# A nanobody against a PepSY domain-containing protein

Our target is a PepSY domain-containing protein from Macrococcus.

Target sequence: MNKKWWIGSSIVVAALVAGYLFSRRYRLMNPELLLEDMKKKFNGVESSFIVYTPERYKKFGVETQVYRGGVTTNFDNYKEEFEFIVDAYTGQLIDCVEMTHEN

Starting nanobody, numbered sequentially along the chain rather than by an antibody scheme: QVQLQESGGGLVQAGGSLRLSCAASGRTSSLLTMGWFRQAPGKEREFVAAVSRIDGTTYYADSVKGRFTISRDNAKNTVFLQMNSLKPEDTAVYYCAGGKRISGPRDPDEYDYWGKGTQVTVSS

Predicted structure:
């Protein structure tokens, strides 16, 4: 009988869910700022990237969200690639690995 | 690709001090962690101290906390171990190690390069 009431309730619920999801996004640190901080730790940065979509990270009982990224350097005639993981809430470096390439 | 060279070992009396150095050469930009391990005769190699090149975090074995300090010279790819208040139990060959990652600094299996070692002897 009152189909308009159900439509209005669905819109309100959708708006609340959207607002909730939107506010959760603002609690994470800006990945661009974290990438710039990482680049400062290297000499001769040639290129870099960071994945804007955070991932769930669980290791040894610790759960958090992380950003994954990389830095390519060209310094002293050596090119290196590094991959890193930073905590999306705190910006703390969780891991960084020099990626082995042939010769 | 990376060569590690320790120096500064020797004979010292208990209570004394020594400063070990480890110079890295070659493809040193690939080193993200440098550390020190030691091995006494008849014992397994044990962790002493490590430092991350990327964030500067330092790590120490409980047996050396407060007595040993690890540091690095940013310009020269050199790591130092200042050893104070030395005990006869600190007698060992000390090895410098270098690794391509920052996680697991206490685990010798996470290190890719090793020096030849330098003898430290602490007499009573």
């Amino acid at each position: 009988m009152n189909k308009k009431w159900w439509i209005g309730s669905s819109i309100v619920v959708a708006a609340l869910v959207a607002g909730y999801l939107f506010s959760r996004r603002y609690r994470l640190m800006n990945p661009e700022l974290l990438l710039e901080d990482m680049k400062k730790k290297f000499n001769g940065v040639e290129s870099s990237f960071i994945v804007y979509t955070p991932e769930r990270y669980k290791k040894f009982g610790v759960e958090t969200q992380v950003y994954r990224g990389g830095v390519t350097t060209n310094f002293d005639n050596y090119k290196e690639e590094f991959e890193f993981i930073v905590d999306a809430y705190t910006g703390q470096l969780i891991d960084c690995v020099e990626m082995t390439h042939e010769n | 690709q990376v060569q590690l060279q320790e120096s500064g070992g020797g004979l010292v009396q208990a209570g004394g001090s020594l400063r070990l150095s480890c110079a890295a050469s070659g493809r040193t930009s690939s080193l993200l962690t440098m550390g020190w391990f030691r091995q006494a005769p008849g014992k397994e190699r044990e962790f002493v101290a490590a430092v991350s090149r990327i964030d500067g975090t330092t790590y120490y074995a409980d047996s050396v906390k407060g007595r040993f300090t690890i540091s690095r010279d940013n310009a020269k790819n050199t790591v130092f171990l200042q050893m104070n208040s030395l005990k006869p139990e600190d007698t060992a060959v000390y090895y410098c190690a270098g690794g391509k990652r920052i996680s697991g600094p206490r685990d010798p299996d996470e290190y890719d390069y090793w020096g030849k070692g330098t003898q430290v002897t602490v007499s009573s």

The structures and the effects on binding are all computed, and none has been tested by experiment.

## CDR3 and CDR2 along the target's strand

We begin in CDR3 with Ser103Pro, and predicted recognition of the target is poorer. The binder's Ser103 hydrogen-bonds to the target's Asp95. Proline still rests against that aspartate, but has neither a hydroxyl nor a backbone NH to offer it, and the binder's Ile102 also loses its packing on the target's Leu93 and Asp95. This position seems to need a donor. The starting design remains the current lead.

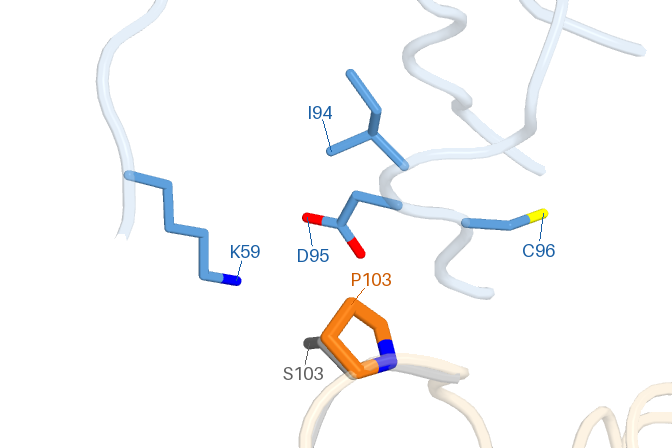
Ser103Pro near the target's Ile94, Asp95 and Cys96, with the old side chain gray, the new one orange and target residues blue. Throughout, dashed lines are the polar contacts of just the one model drawn; the text follows the consensus of the predictions, so the two can differ.

Next is Ile54Leu + Ile102Thr, and the computed effect on affinity is beneficial. In CDR2, leucine keeps isoleucine's contacts with the target's Lys41, Phe42 and Leu93, and also reaches Cys96. In CDR3, threonine gives up isoleucine's packing, but preserves the main-chain pairing with the target's Cys96 and adds a side-chain hydrogen bond to that residue's backbone. A hydroxyl plausibly suits an exposed strand edge, although we cannot divide the credit. We carry both edits forward.

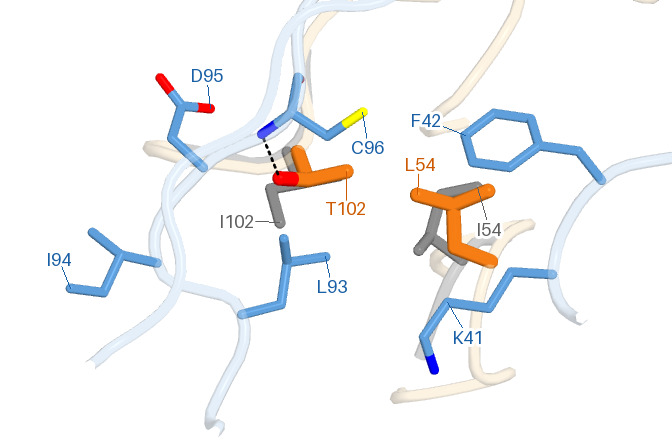
Ile54Leu + Ile102Thr beside the target's Lys41, Phe42, Leu93, Asp95 and Cys96.

## CDR1 and CDR2 at the aromatic residues

Under Arg27Trp + Leu32Trp, both in CDR1, predicted affinity moves sharply downward. In the current lead, Arg27 lies against the target's Tyr78, hydrogen-bonds to the backbone of Lys79 and forms a salt bridge with Glu80. The binder's Leu32 nestles against the target's Phe82, Cys96 and Val97. The mutant cannot be placed reliably, so we have no new contacts to read. Crowding by tryptophan is a reasonable guess, and the current lead stands.

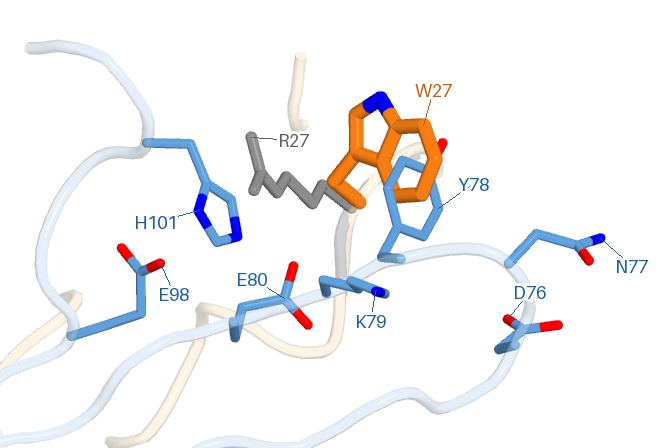
Arg27Trp, laid onto the earlier design's pose, near the target's Tyr78, Lys79 and Glu80.

The Leu54Glu + Asp55Glu mutant, set against the current lead, comes out far behind in predicted affinity. Again, no trustworthy binding arrangement emerges. The binder's Asp55 only grazes the target's Lys41, whereas Leu54 covers a largely nonpolar patch. Putting a carboxylate against the target's Phe42 and Leu93 would probably be costly, even with a lysine nearby, but neither edit is tested alone. We keep neither.

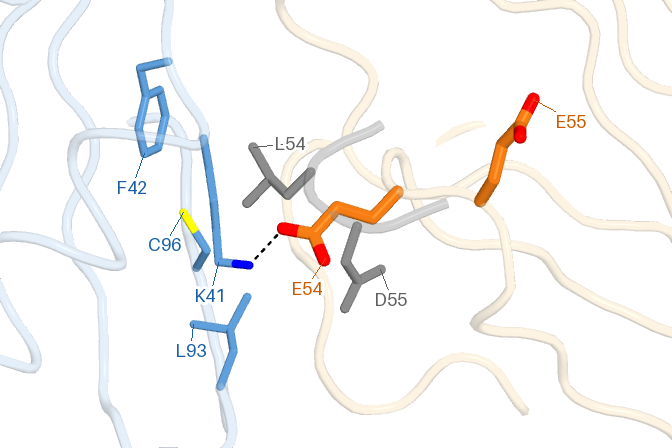
Leu54Glu + Asp55Glu with the target's Lys41, Phe42, Leu93 and Cys96.

## CDR1 around the target's Glu80

In the Arg27Gly mutant, modelled recognition is poorer. Glycine retains none of arginine's contacts with the target's Tyr78, Lys79 and Glu80. Over in CDR3, the binder's Thr102 gains a backbone hydrogen bond to the target's Asp95, apparently too little compensation. Arginine stays in the current lead.

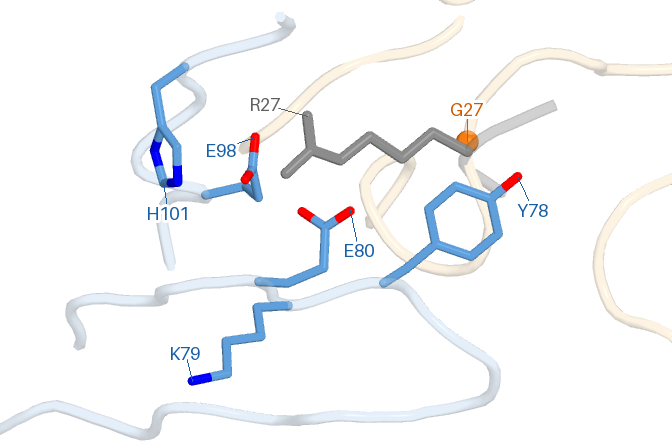
Arg27Gly near the target's Tyr78, Lys79, Glu80 and Glu98.

For Ser29Asn + Ser52Asn, the expected effect on affinity is beneficial. Position 29 changes partners: serine hydrogen-bonds to the target's Glu80, while the longer asparagine reaches the backbone of Asn43. In CDR2, Asn52 brushes the target's Leu93, where serine has no lasting contact. The binder's Arg101 loses a salt bridge to the target's Asp95, and Ser103 loses its packing there. The new CDR1 attachment is a tempting explanation for the gain, but the edits arrive together. This mutant becomes the current lead.

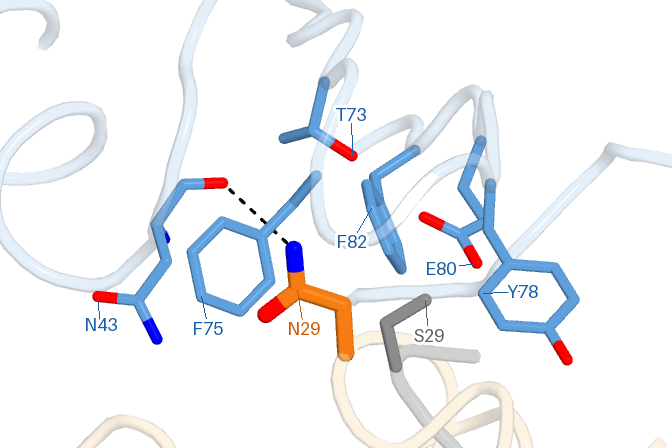
Ser29Asn among the target's Asn43, Thr73, Phe75, Glu80 and Phe82.

With Ser30His + Leu32Val, computed affinity moves downward. Histidine turns serine's glancing contacts into packing on the target's Phe82 and Glu98, with a hydrogen bond to the glutamate, and CDR3 recovers its lost contacts with Asp95. But the shorter Val32 only skims the target's Phe82 and Cys96, and the binder's Asn29 lets go of Asn43. Those losses seem to outweigh the gains, and we leave both edits behind.

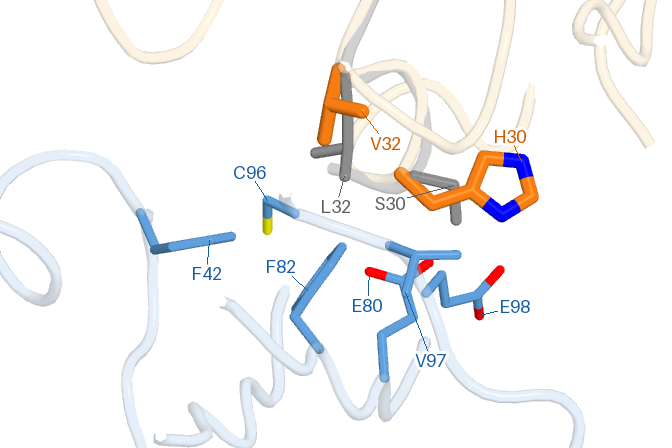
Ser30His + Leu32Val facing the target's Phe82, Cys96, Val97 and Glu98.

The Leu32Ser + Ser103Gly mutant comes out far behind the current lead in modelled affinity. Small, polar Ser32 no longer engages the hydrophobic patch that leucine covers, and Gly103 loses serine's hydrogen bonds to the target's Asp95. The binder shifts. Its Asn29 now meets the target's Phe42 and Phe82, but Lys100 and Arg101 come away from the target's Glu98 and Val97. We have probably removed supports from both loops at once, and the current lead is unchanged.

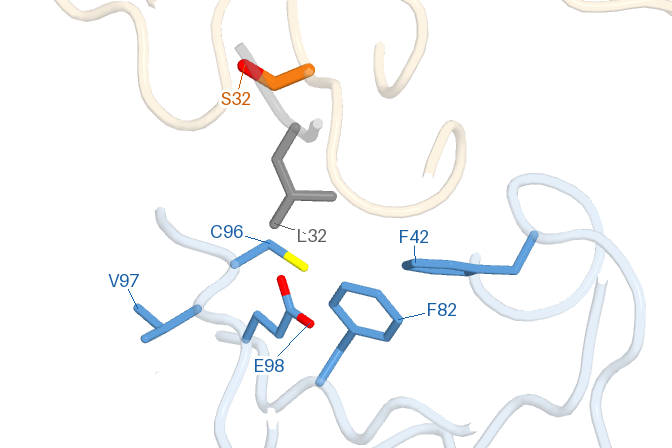
Leu32Ser with the target's Phe42, Phe82, Cys96 and Val97.

In Arg27His + Asn29Asp, predicted recognition is poorer. At this stage, the binder's Arg27 forms salt bridges with the target's Glu80 and Glu98. Histidine keeps the packing on Tyr78 but neither bridge. Meanwhile, Asp29 gives up asparagine's bond to the target's Asn43 and brings a negative charge close to Glu80. Repulsion on this acidic surface is a likely contributor, and we drop the pair.

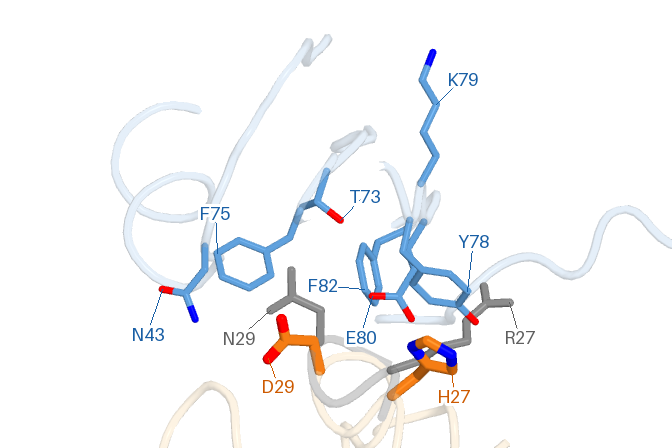
Arg27His + Asn29Asp near the target's Asn43, Tyr78 and Glu80.

Now we try Arg27Gly on the lead that carries Asn29 and Asn52, and the predicted effect on affinity is beneficial. Glycine again makes no lasting contact, so arginine's salt bridges and packing disappear. This time, however, the binder's Thr28 settles on the target's Phe75, and Asn29 packs against Phe42 and Asn43. Glycine may free the loop to seat an asparagine that was absent on the earlier attempt. The same edit thus has opposite outcomes in different backgrounds, and here we carry it forward.

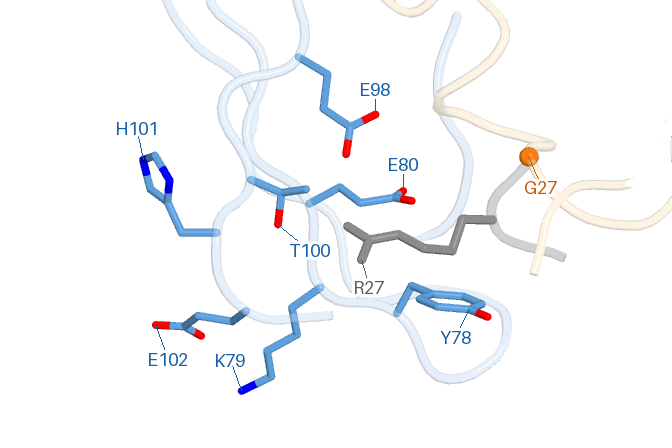
Arg27Gly beside the target's Tyr78, Glu80 and Glu98.

## The hydrophobic patch and its rim

Under Leu32Val + Leu54Ile, expected affinity moves steeply downward. Val32 leaves the target's Phe82, Cys96 and Val97 and touches Glu98 instead. Ile54 keeps leucine's packing partners and adds Phe82, but loses a backbone hydrogen bond to the target's Lys41. CDR1 also loosens, with Thr28 leaving the target's Phe75 and Asn29 trading Phe42 and its Asn43 bond for Glu80. Renewed CDR3 contacts with Asp95 do not rescue the mutant. Shape appears to matter even among similar hydrophobic residues, and both leucines stay.

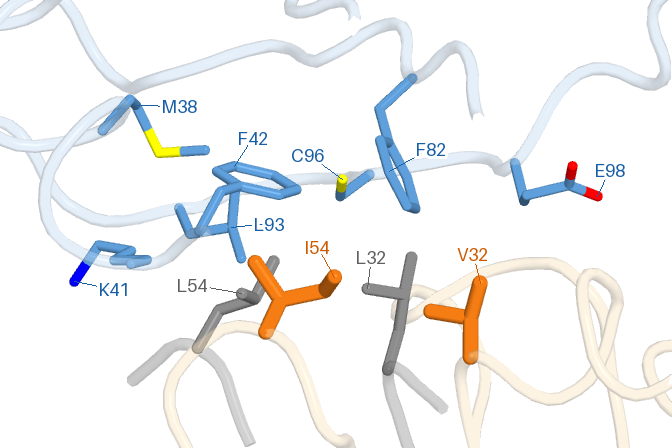
Leu32Val + Leu54Ile around the target's Lys41, Phe42, Phe82, Leu93 and Cys96.

The Thr57Ile mutant, edited in CDR2, comes out behind the current lead in computed affinity. Neither threonine nor isoleucine holds a contact with the target, and the only difference at the interface is an added hydrogen bond from the binder's Ser30 to the target's Glu98. The contacts do not explain this result. We keep threonine.

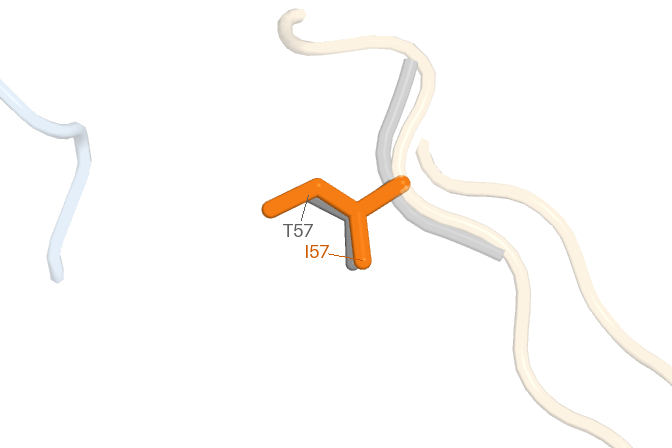
Thr57Ile, with no target residue close enough to be drawn.

In the Asn29Gly + Asp55Thr mutant, modelled recognition is much poorer. By now the binder's Asn29 is well embedded, packing against the target's Phe42, Asn43, Thr73 and Phe82, and hydrogen-bonding to Thr73 and the Asn43 backbone. Glycine merely grazes Glu80. Thr55 sits more firmly on the target's Leu93 than aspartate does, yet the binder's Arg53 and Leu54 lose their hydrogen bonds to Lys41, and Thr28 leaves Phe75. Losing the asparagine is a plausible cause, though CDR2 is disturbed too. The current lead holds.

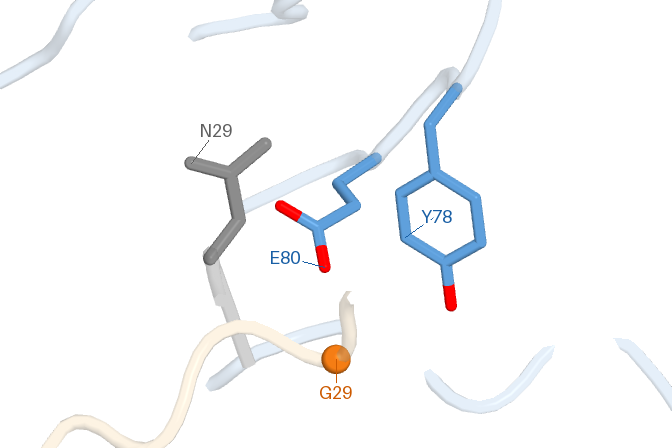
Asn29Gly, with the old binder laid onto the new pose, near the target's Tyr78 and Glu80.

## The flanks of the binding loops

For Glu110Tyr + Asp112Ala, no effect on affinity is expected. These CDR3 positions have no persistent contact with the target before or after, which probably explains why removing their charges matters so little. Elsewhere, the binder's Ser30 gains a bond to the target's Glu98 and Leu32 reaches Phe42, while Thr28 loses Phe75. We retain the current lead.

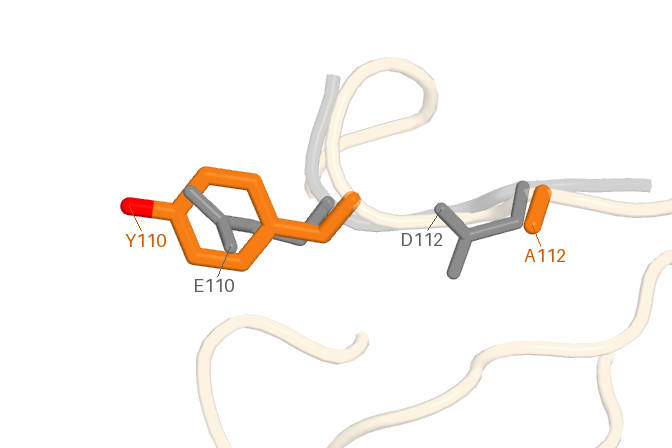
Glu110Tyr + Asp112Ala, with no target residue near enough to show.

Under Thr33Val + Asp112Ala, predicted affinity essentially does not move. Position 33 neighbors Leu32 in CDR1, but neither its old nor its new side chain engages the target, and the same holds at 112. We see the previous mutant's indirect changes again, plus a salt bridge from the binder's Arg101 to the target's Asp95, with no net benefit. Neither edit is kept.

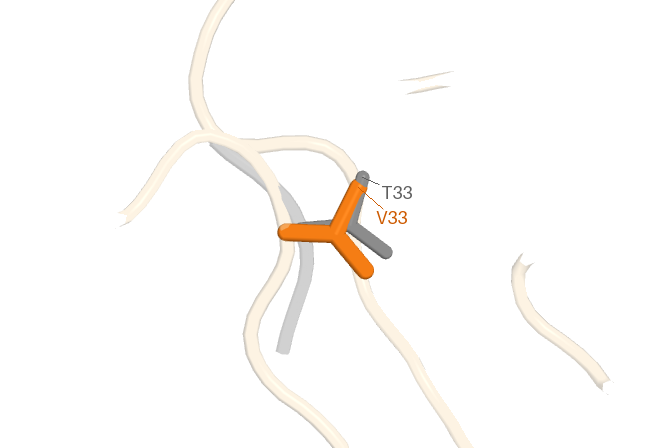
Thr33Val, with no target residue within drawing range.

The Thr33Val + Thr57Ile mutant comes out about even with the current lead in modelled affinity. Both positions stay clear of the target, while the binder's Thr102 gains packing on the target's Cys96. The contacts do not tell us why Thr57Ile is tolerated here and unfavorable alone. We make no change to the lead.

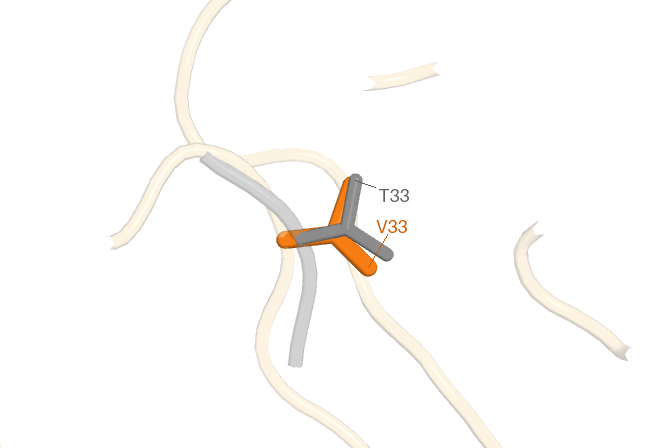
Thr33Val from the Thr33Val + Thr57Ile mutant, with no target residue close enough to draw.

With Thr33Val alone, predicted recognition is intact. Swapping a hydroxyl for a methyl group preserves the side chain's shape, and neither form makes a lasting contact with the target. The edit offers no clear advantage, so we leave it out.

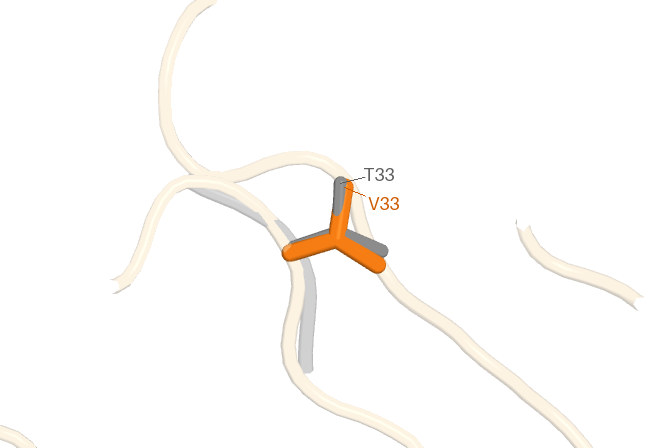
Thr33Val on its own, with no target residue near enough to appear.

## What this target wants

Our best design carries Arg27Gly + Ser29Asn + Ser52Asn + Ile54Leu + Ile102Thr. It is predicted to bind far better than the starting nanobody, with a confidently modelled interface.

Final sequence: QVQLQESGGGLVQAGGSLRLSCAASGGTNSLLTMGWFRQAPGKEREFVAAVNRLDGTTYYADSVKGRFTISRDNAKNTVFLQMNSLKPEDTAVYYCAGGKRTSGPRDPDEYDYWGKGTQVTVSS

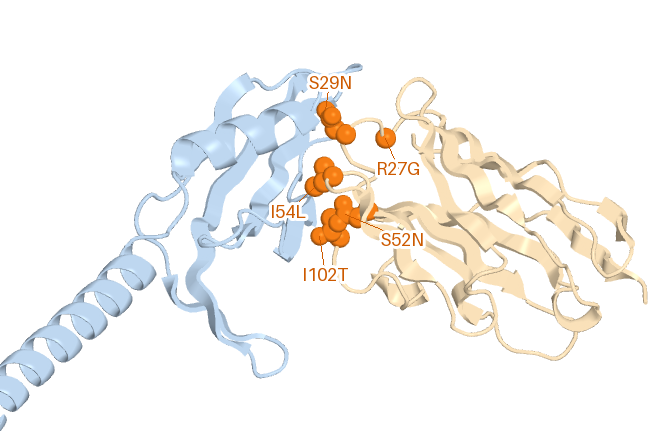
The whole final complex, with the target pale blue, the binder pale orange and side chains that differ from the start as orange spheres.

The predictions favor a hydrophobic center held by leucines. The binder's Leu32 covers the target's Phe82, Cys96 and Val97, while Leu54 covers Lys41, Phe42, Leu93 and Cys96. Every mutant that replaces either leucine, whether with something smaller, bulkier, differently branched or charged, fares worse, although each carries a second edit.

Along the target's strand from Asp95 to Glu98, the models favor hydrogen bonding. The binder's Lys100 and Thr102 pair with the target's backbone, Arg101 rests on Val97, and the small hydroxyl side chains at 102 and 103 suit the strand edge and Asp95. Proline at 103 is best avoided.

In CDR1, the predictions favor a neutral amide at 29 that reaches the target's Asn43 and Thr73, rather than an acid near Glu80 or no side chain at all. Glycine at 27 is favored only once Asn29 and Asn52 are present; before that, arginine does better. The edits tried at binder positions 33, 57, 110 and 112, away from the target, bring no predicted gain.